# Designing a minibinder against a histidine triad nucleotide-binding protein

The target is the histidine triad nucleotide-binding protein from Chloroflexota bacterium.

Target sequence: MFSYDEENIFAKIINGEIPADTVYEDDDFICFRDIAPQAPVHLLIIPKHHKVPSIAAIEKDDAQWIGQMMVRASAVAKEQGLNETGYRLVFNCGSGGGQTVFHLHLHIIGGEQLSGSMV

Starting binder: MDFDELLEEAVRAGAWTVSLLFRNPDGSVERYSRDLDEPDVEELREIVEEAAAELVEEYAERGRVGVIVIALRDGRAIYYWRSEGRFRYLLVRI

Backbone model:
Amino acid sequence: MFSYDEENIFAKIINGEIPADTVYEDDDFICFRDIAPQAPVHLLIIPKHHKVPSIAAIEKDDAQWIGQMMVRASAVAKEQGLNETGYRLVFNCGSGGGQTVFHLHLHIIGGEQLSGSMV
Amino acid sequence: MDFDELLEEAVRAGAWTVSLLFRNPDGSVERYSRDLDEPDVEELREIVEEAAAELVEEYAERGRVGVIVIALRDGRAIYYWRSEGRFRYLLVRI
Repeated sequence: MFSYDEENIFAKIINGEIPADTVYEDDDFICFRDIAPQAPVHLLIIPKHHKVPSIAAIEKDDAQWIGQMMVRASAVAKEQGLNETGYRLVFNCGSGGGQTVFHLHLHIIGGEQLSGSMV
Repeated sequence: MDFDELLEEAVRAGAWTVSLLFRNPDGSVERYSRDLDEPDVEELREIVEEAAAELVEEYAERGRVGVIVIALRDGRAIYYWRSEGRFRYLLVRI
């Protein structure tokens, strides 16, 4: 069971204490460049008003805003030109899945030919 | 961990870039990055201290909120910034 960490780096980005290289922001979501990118385009999109630590913690009542998050991620990927070459959307879950920040975040990865291998 | 220990850890973990991000009062963000070539502790200290002085000055003079980010070859990053009159850090994997 994952606990939400109130002092996580993404919470500090949302509250404005730490700036991020933001490519999109609205009332519900912020999307910014990963500081240590794994591809020519590597973005993180996160919810601003939902303190959900991991994808494992989402519930039925989260369905609508999760859906909006996917729509927004798709739009950002398009604006970044990723439709031309393709991209990958990734949630990491838990330490075994590579998650180290416990504020739900979706990776948008592309800008080059990605490996056909998932791991 | 104090500042000197943080720099030693950064060198040990393979610090390879230092980035300085600023958010202007109008919401726009500017990023400045510098690649590192196997810095020693004193070289990294000089770079980080100069960047830290810039954070303080830019906030005082232009209202820009800033952060220093040190990328490490082991996949972690150090965020170093000023909040409530003091410098703080977080060492995170992203």

Every structure and binding outcome here is a computational prediction, and none has been measured.

## The C-terminus and the sheet around target P19

The R88F plus I94G variant of the binder loses predicted affinity. Binder R88, on strand 5, forms salt bridges with target E7 and E17, while phenylalanine there finds no steady partner. At the binder's C-terminus, I94 rests against target D34, but glycine only grazes D34 and H107. Either loss could be responsible, and the starting design remains the running best.

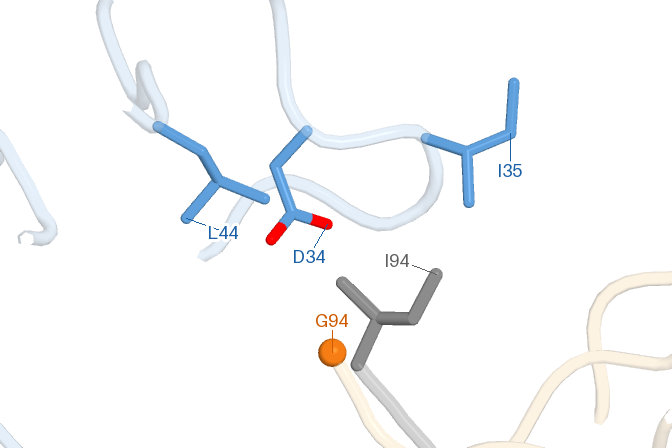
I94G near target D34, I35 and L44, with the old side chain in gray, the new one in orange and target residues in blue. The close-ups each come from a single predicted structure, whose polar contacts are dashed; the text follows the consensus of the predictions, so the two can differ.

What V65I does, basically, is leave predicted binding as it was. Either side chain on binder strand 3 only brushes target G16, E17 and P19. Binder V29 and I94 pick up contacts with target D21 and A36, respectively, to no clear benefit, so the change is not kept.

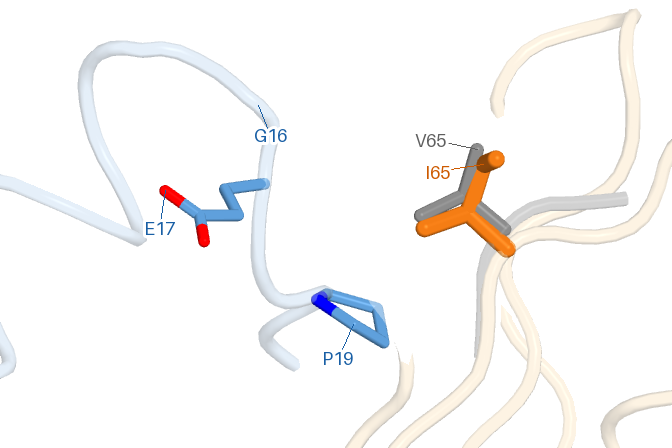
V65I with target G16, E17 and P19.

For V29L, the predicted effect on binding is unfavorable. The longer side chain on binder strand 2 reaches target D21 as well as A20, but binder L21 loses its packing on A20, and binder R23 its packing on target G16. The extra reach seems to come at the neighbors' expense, so valine stays.

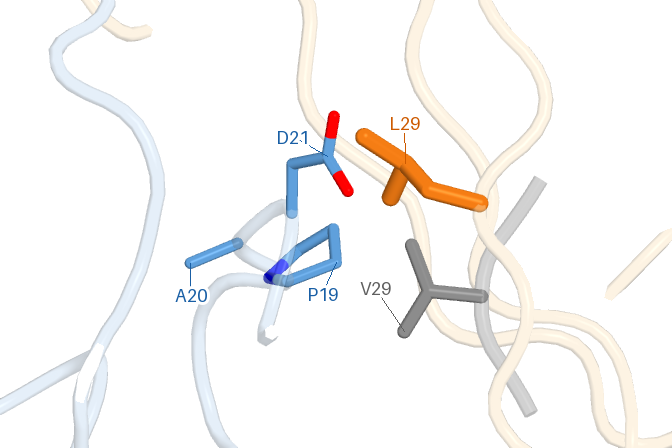
V29L with target P19, A20 and D21.

Think of G66N as a large downgrade to predicted binding. This position on binder strand 3 hardly meets target P19 before or after. Binder V65 gains a contact with target I18, but binder R23 moves onto P19, giving up its packing and hydrogen bond at target G16. A side chain in place of glycine may disturb the sheet locally, and the change is dropped.

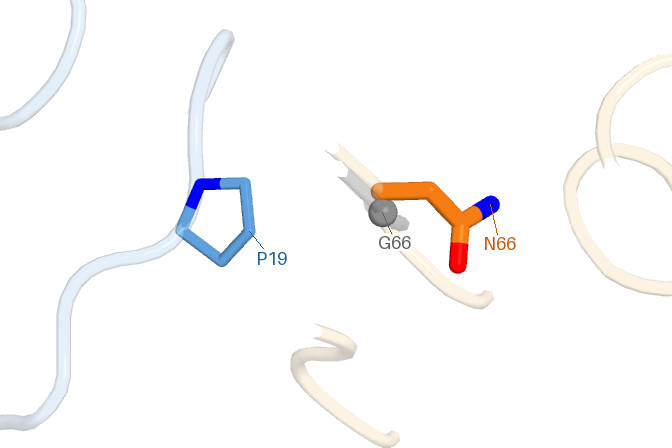
G66N with target P19.

The variant with W16Y and I94F is predicted to bind more strongly than the running best. Where binder I94 touches only target D34, phenylalanine also settles against target I9, F10, L44 and V101, and its backbone hydrogen-bonds to target H107. Binder Y79 adds packing on target I18 and I35. On binder strand 1, W16 has no steady contact and tyrosine just skims target A36. An aromatic ring filling a hydrophobic pocket is the likelier explanation, though this variant cannot separate the two changes. Both are carried forward.

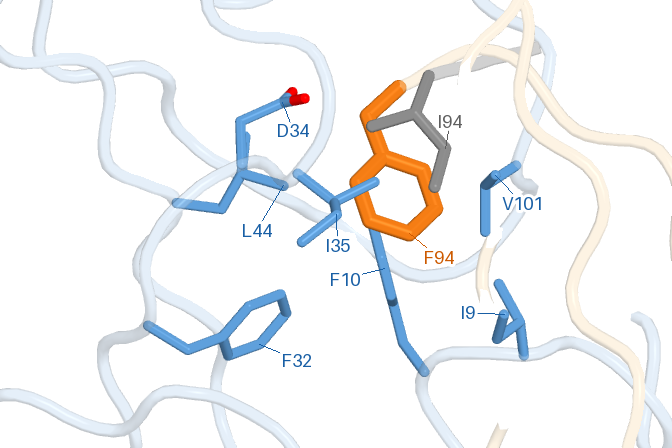
I94F with target I9, F10, F32, D34, I35, L44 and V101.

The expected effect of F94R on affinity is detrimental. Arginine lies against target A36, abandoning the pocket and the backbone hydrogen bond to target H107. Binder L21 and Y79 also lose contacts, with target P19 and I18 respectively. A charged group is presumably too costly to bury among those nonpolar side chains, so F94 stays.

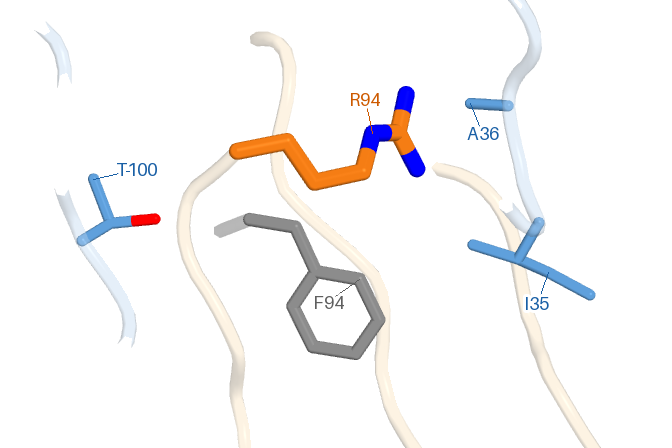
F94R with target I35, A36 and T100, the old binder laid onto the new pose.

## The middle of the binder's sheet

The R23V plus R31S variant loses a great deal of predicted affinity. Binder R23, on strand 1, hydrogen-bonds to the backbone of target G16, which valine cannot do, and valine leans on target P19 instead. Binder R31, on strand 2, forms a salt bridge with target D21, while serine makes no lasting contact. A new contact between binder V29 and D21 evidently does not compensate. With two polar links gone at once, the blame cannot be divided, and both arginines stay.

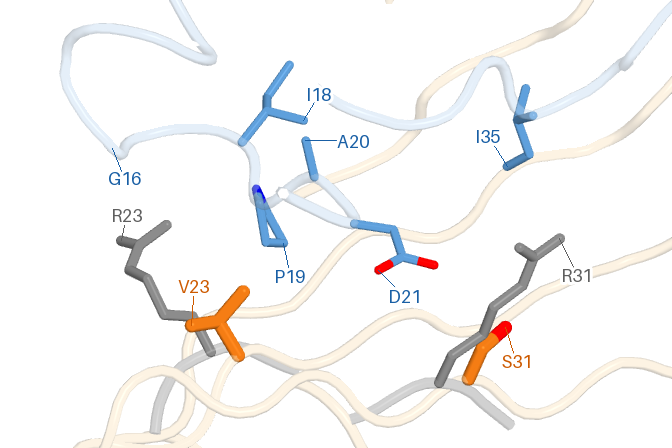
R23V and R31S with target G16, I18, P19, A20, D21 and I35.

What V67W does is sharply reduce predicted binding. The valine on binder strand 3 fits against target I18 and P19, whereas tryptophan sits on P19 and A20 and the pose shifts. Binder L21 loses those same two partners, and binder R23 moves its hydrogen bond from the backbone of target G16 to that of A20. There appears to be no room for so large a ring, even though new contacts form elsewhere. V67 is retained.

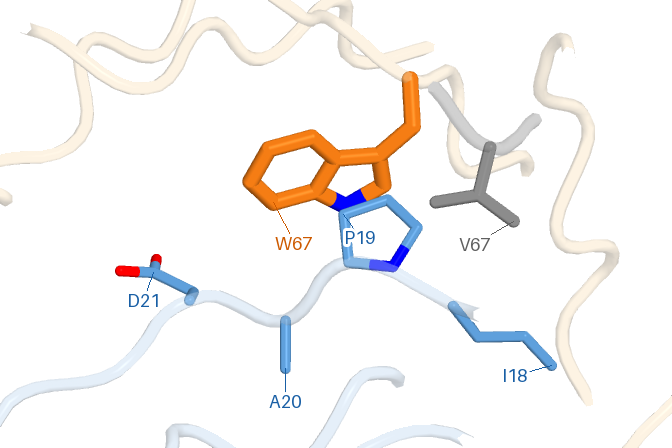
V67W with target I18, P19, A20 and D21.

For Y79K, the computed call on binding is strongly unfavorable. The tyrosine on binder strand 4 covers target I9, I18 and I35. With lysine, the binder adopts a different pose, in which K79 forms a salt bridge with target E25 and hydrogen-bonds to the backbone of target I13 and I14. Those new bonds probably just reflect a charge that the original hydrophobic patch cannot accommodate. Y79 stays.

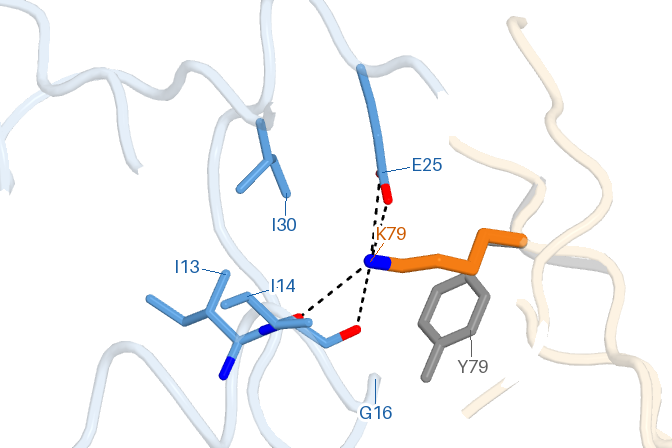
Y79K with target I13, I14, G16, E25 and I30, the old binder laid onto the new pose.

Think of T17L as an upgrade to predicted binding. The threonine on binder strand 1 has no steady target contact, and leucine only grazes target I35, while binder Y79 actually loses its packing on I35. The contacts do not explain the gain, though leucine might help the binder's own packing. This variant becomes the running best.

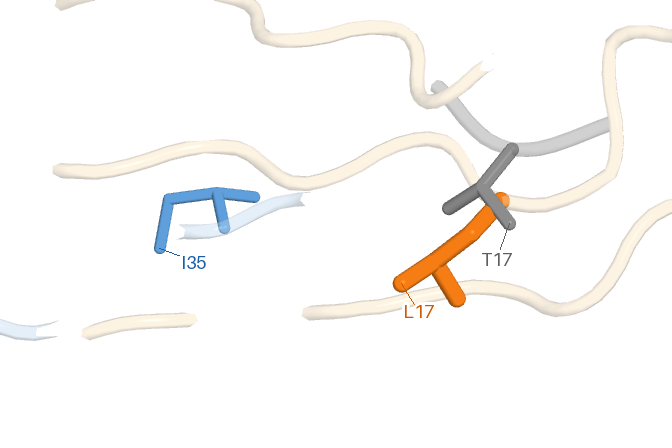
T17L with target I35.

## The polar edge at target E17

It seems that the R88K variant binds about as strongly as the running best in the model. Lysine keeps the salt bridge from binder strand 5 to target E17, and it no longer sits close to the like charge of target K12. Either basic residue apparently serves, and R88 is left in place.

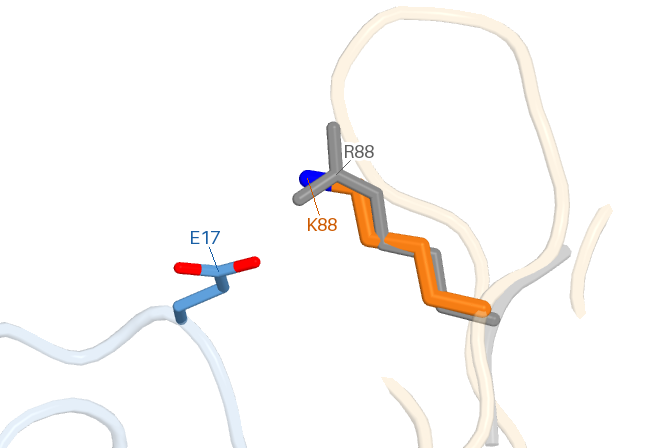
R88K with target E17.

No effect on affinity is expected from S83K. The serine on binder strand 4 hydrogen-bonds to target E17. Lysine turns that into a salt bridge but also brings a positive charge near target K12. The attraction and repulsion may cancel, and the running best is unchanged.

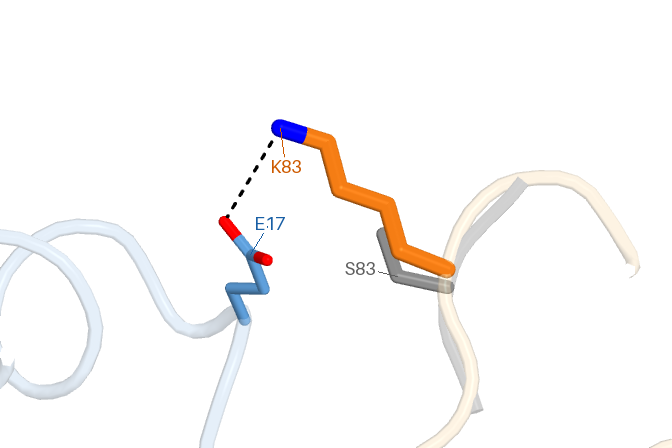
S83K with target E17.

## The C-terminal pocket and its surroundings

The V65I plus F94Y variant suffers a large loss of predicted affinity. Binder position 65 still only brushes target G16, E17 and P19. Tyrosine at 94, however, lies on target D34 and A36 and gives up I9, F10, L44 and V101, while binder L21 loses target I35. Since V65I alone was neutral in an earlier background, F94Y is the likely cause. Its hydroxyl may be too polar or too long for the pocket. Neither change is kept.

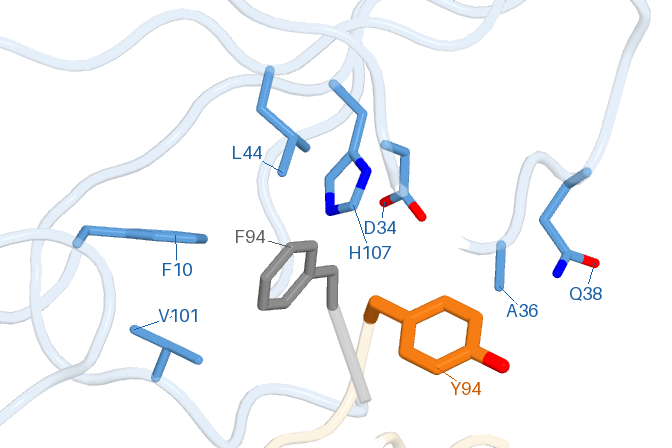
F94Y with target F10, D34, A36, Q38, L44, V101 and H107.

What F94S does, basically, is cut predicted binding steeply. Serine loses all of the ring's packing and makes only glancing contact with target A36 and T100. This single change supports the idea that the pocket needs hydrophobic bulk, so F94 remains.

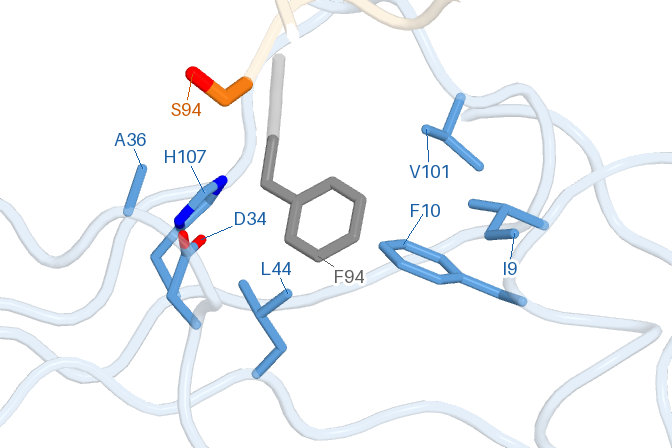
F94S with target I9, F10, D34, A36, L44, V101 and H107.

Y16R comes out as unfavorable for predicted binding. Both side chains merely skim target A36, and packing on target I35 passes from binder L21 to binder S19. That small rearrangement offers no clear explanation for the loss. Y16 stays.

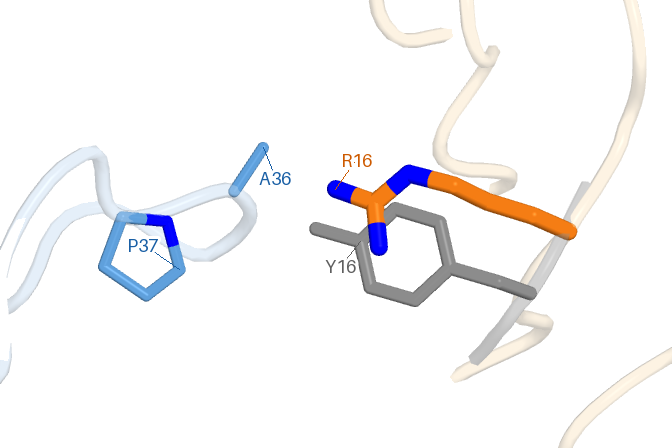
Y16R with target A36 and P37.

Think of R93D as a major downgrade to modelled binding. This residue in the binder's tail keeps its backbone hydrogen bond to target T100, and aspartate even packs against T100. Next door, though, binder F94 loses target I9 and V101. Reversing the charge seems to unseat the ring, perhaps by changing how the tail lies, so R93 is kept.

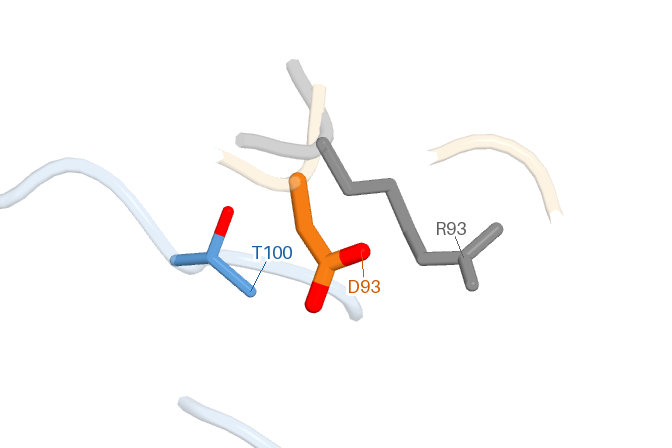
R93D with target T100.

## Strand 4 and the target loops

The variant with W81V and V92M is predicted to bind far less strongly than the running best. Binder W81, on strand 4, lies across target K12, E17 and I18 and hydrogen-bonds to E17, while binder V92, on strand 5, touches target I9. The variant yields no reliable pose, so its new contacts cannot be read. Losing the broad indole ring is a plausible cause, but the methionine could contribute too. Both changes are discarded.

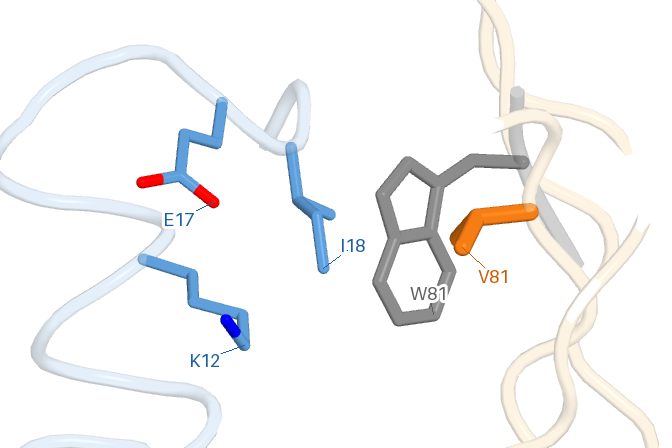
W81V with target K12, E17 and I18.

The predicted effect of R23E on affinity is detrimental. Binder R23 packs against target G16 and donates a hydrogen bond to its backbone. Glutamate cannot donate that bond and scarcely reaches target G16 and P19. Like the earlier variant containing R23V, this suggests a need for a long hydrogen-bond donor, and arginine stays.

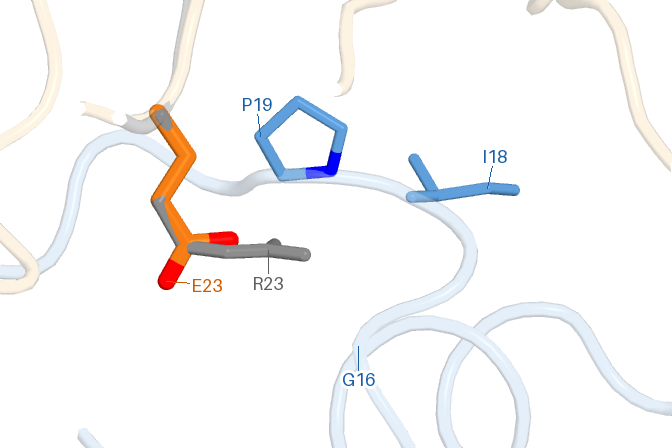
R23E with target G16, I18 and P19.

The A77Q variant gains predicted affinity. The alanine on binder strand 4 hardly reaches target A36, whereas glutamine packs against it and hydrogen-bonds to target D34. Binder V92 also gains target V101, although binder Y79 loses target I18 and binder F94 loses D34. An amide is a natural partner for a carboxylate, which probably explains the net gain. The change is kept.

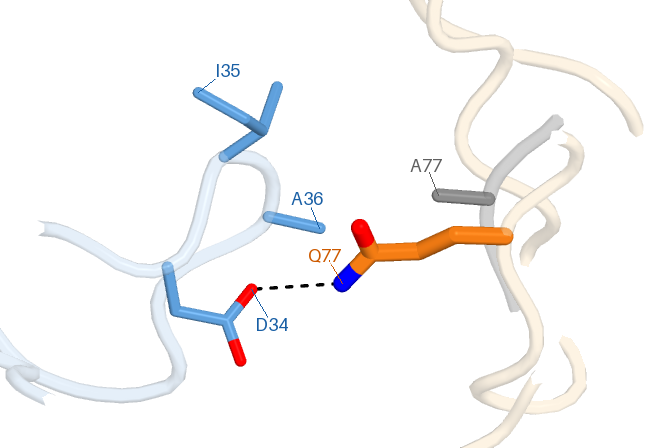
A77Q with target D34, I35 and A36.

## What the predictions favor

The best design overall carries W16Y, T17L, A77Q and I94F. It is predicted to bind far better than the starting binder, with a confidently modelled interface.

Final binder: MDFDELLEEAVRAGAYLVSLLFRNPDGSVERYSRDLDEPDVEELREIVEEAAAELVEEYAERGRVGVIVIALRDGRQIYYWRSEGRFRYLLVRF

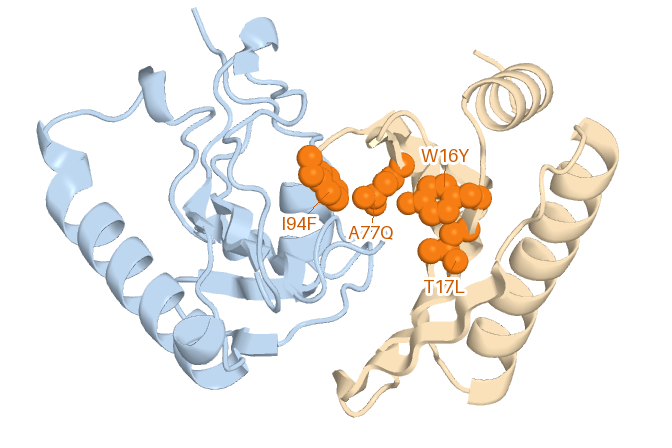
The whole final complex, with the target in pale blue, the binder in pale orange and the side chains that differ from the start as orange spheres.

The predictions favor phenylalanine at binder position 94, filling the pocket formed by target I9, F10, L44 and V101, with R93 beside it. Across the sheet, they favor an aromatic Y79 on target I9 and compact valines at binder positions 29 and 67 against target I18, P19 and A20. Binder L21, V69, L90 and V92 complete the nonpolar face, and W81 looks worth keeping, though it was only changed as part of a pair. Binder Y16 and L17 are preferred for reasons the contacts leave unclear.

Around that face, the favored side chains match specific polar partners: binder R23 for the backbone of target G16, binder Q77 for target D34 and, less certainly, binder R31 for target D21. Target E17 accepts serine or lysine at binder position 83, and either arginine or lysine at 88.

The predictions argue against polar or charged side chains at binder position 94, probably including tyrosine, against lysine at 79, and against acids at 23 or 93. They also disfavor extra bulk at binder positions 29, 66 and 67, where a larger side chain tends to cost its neighbors the contacts they already have.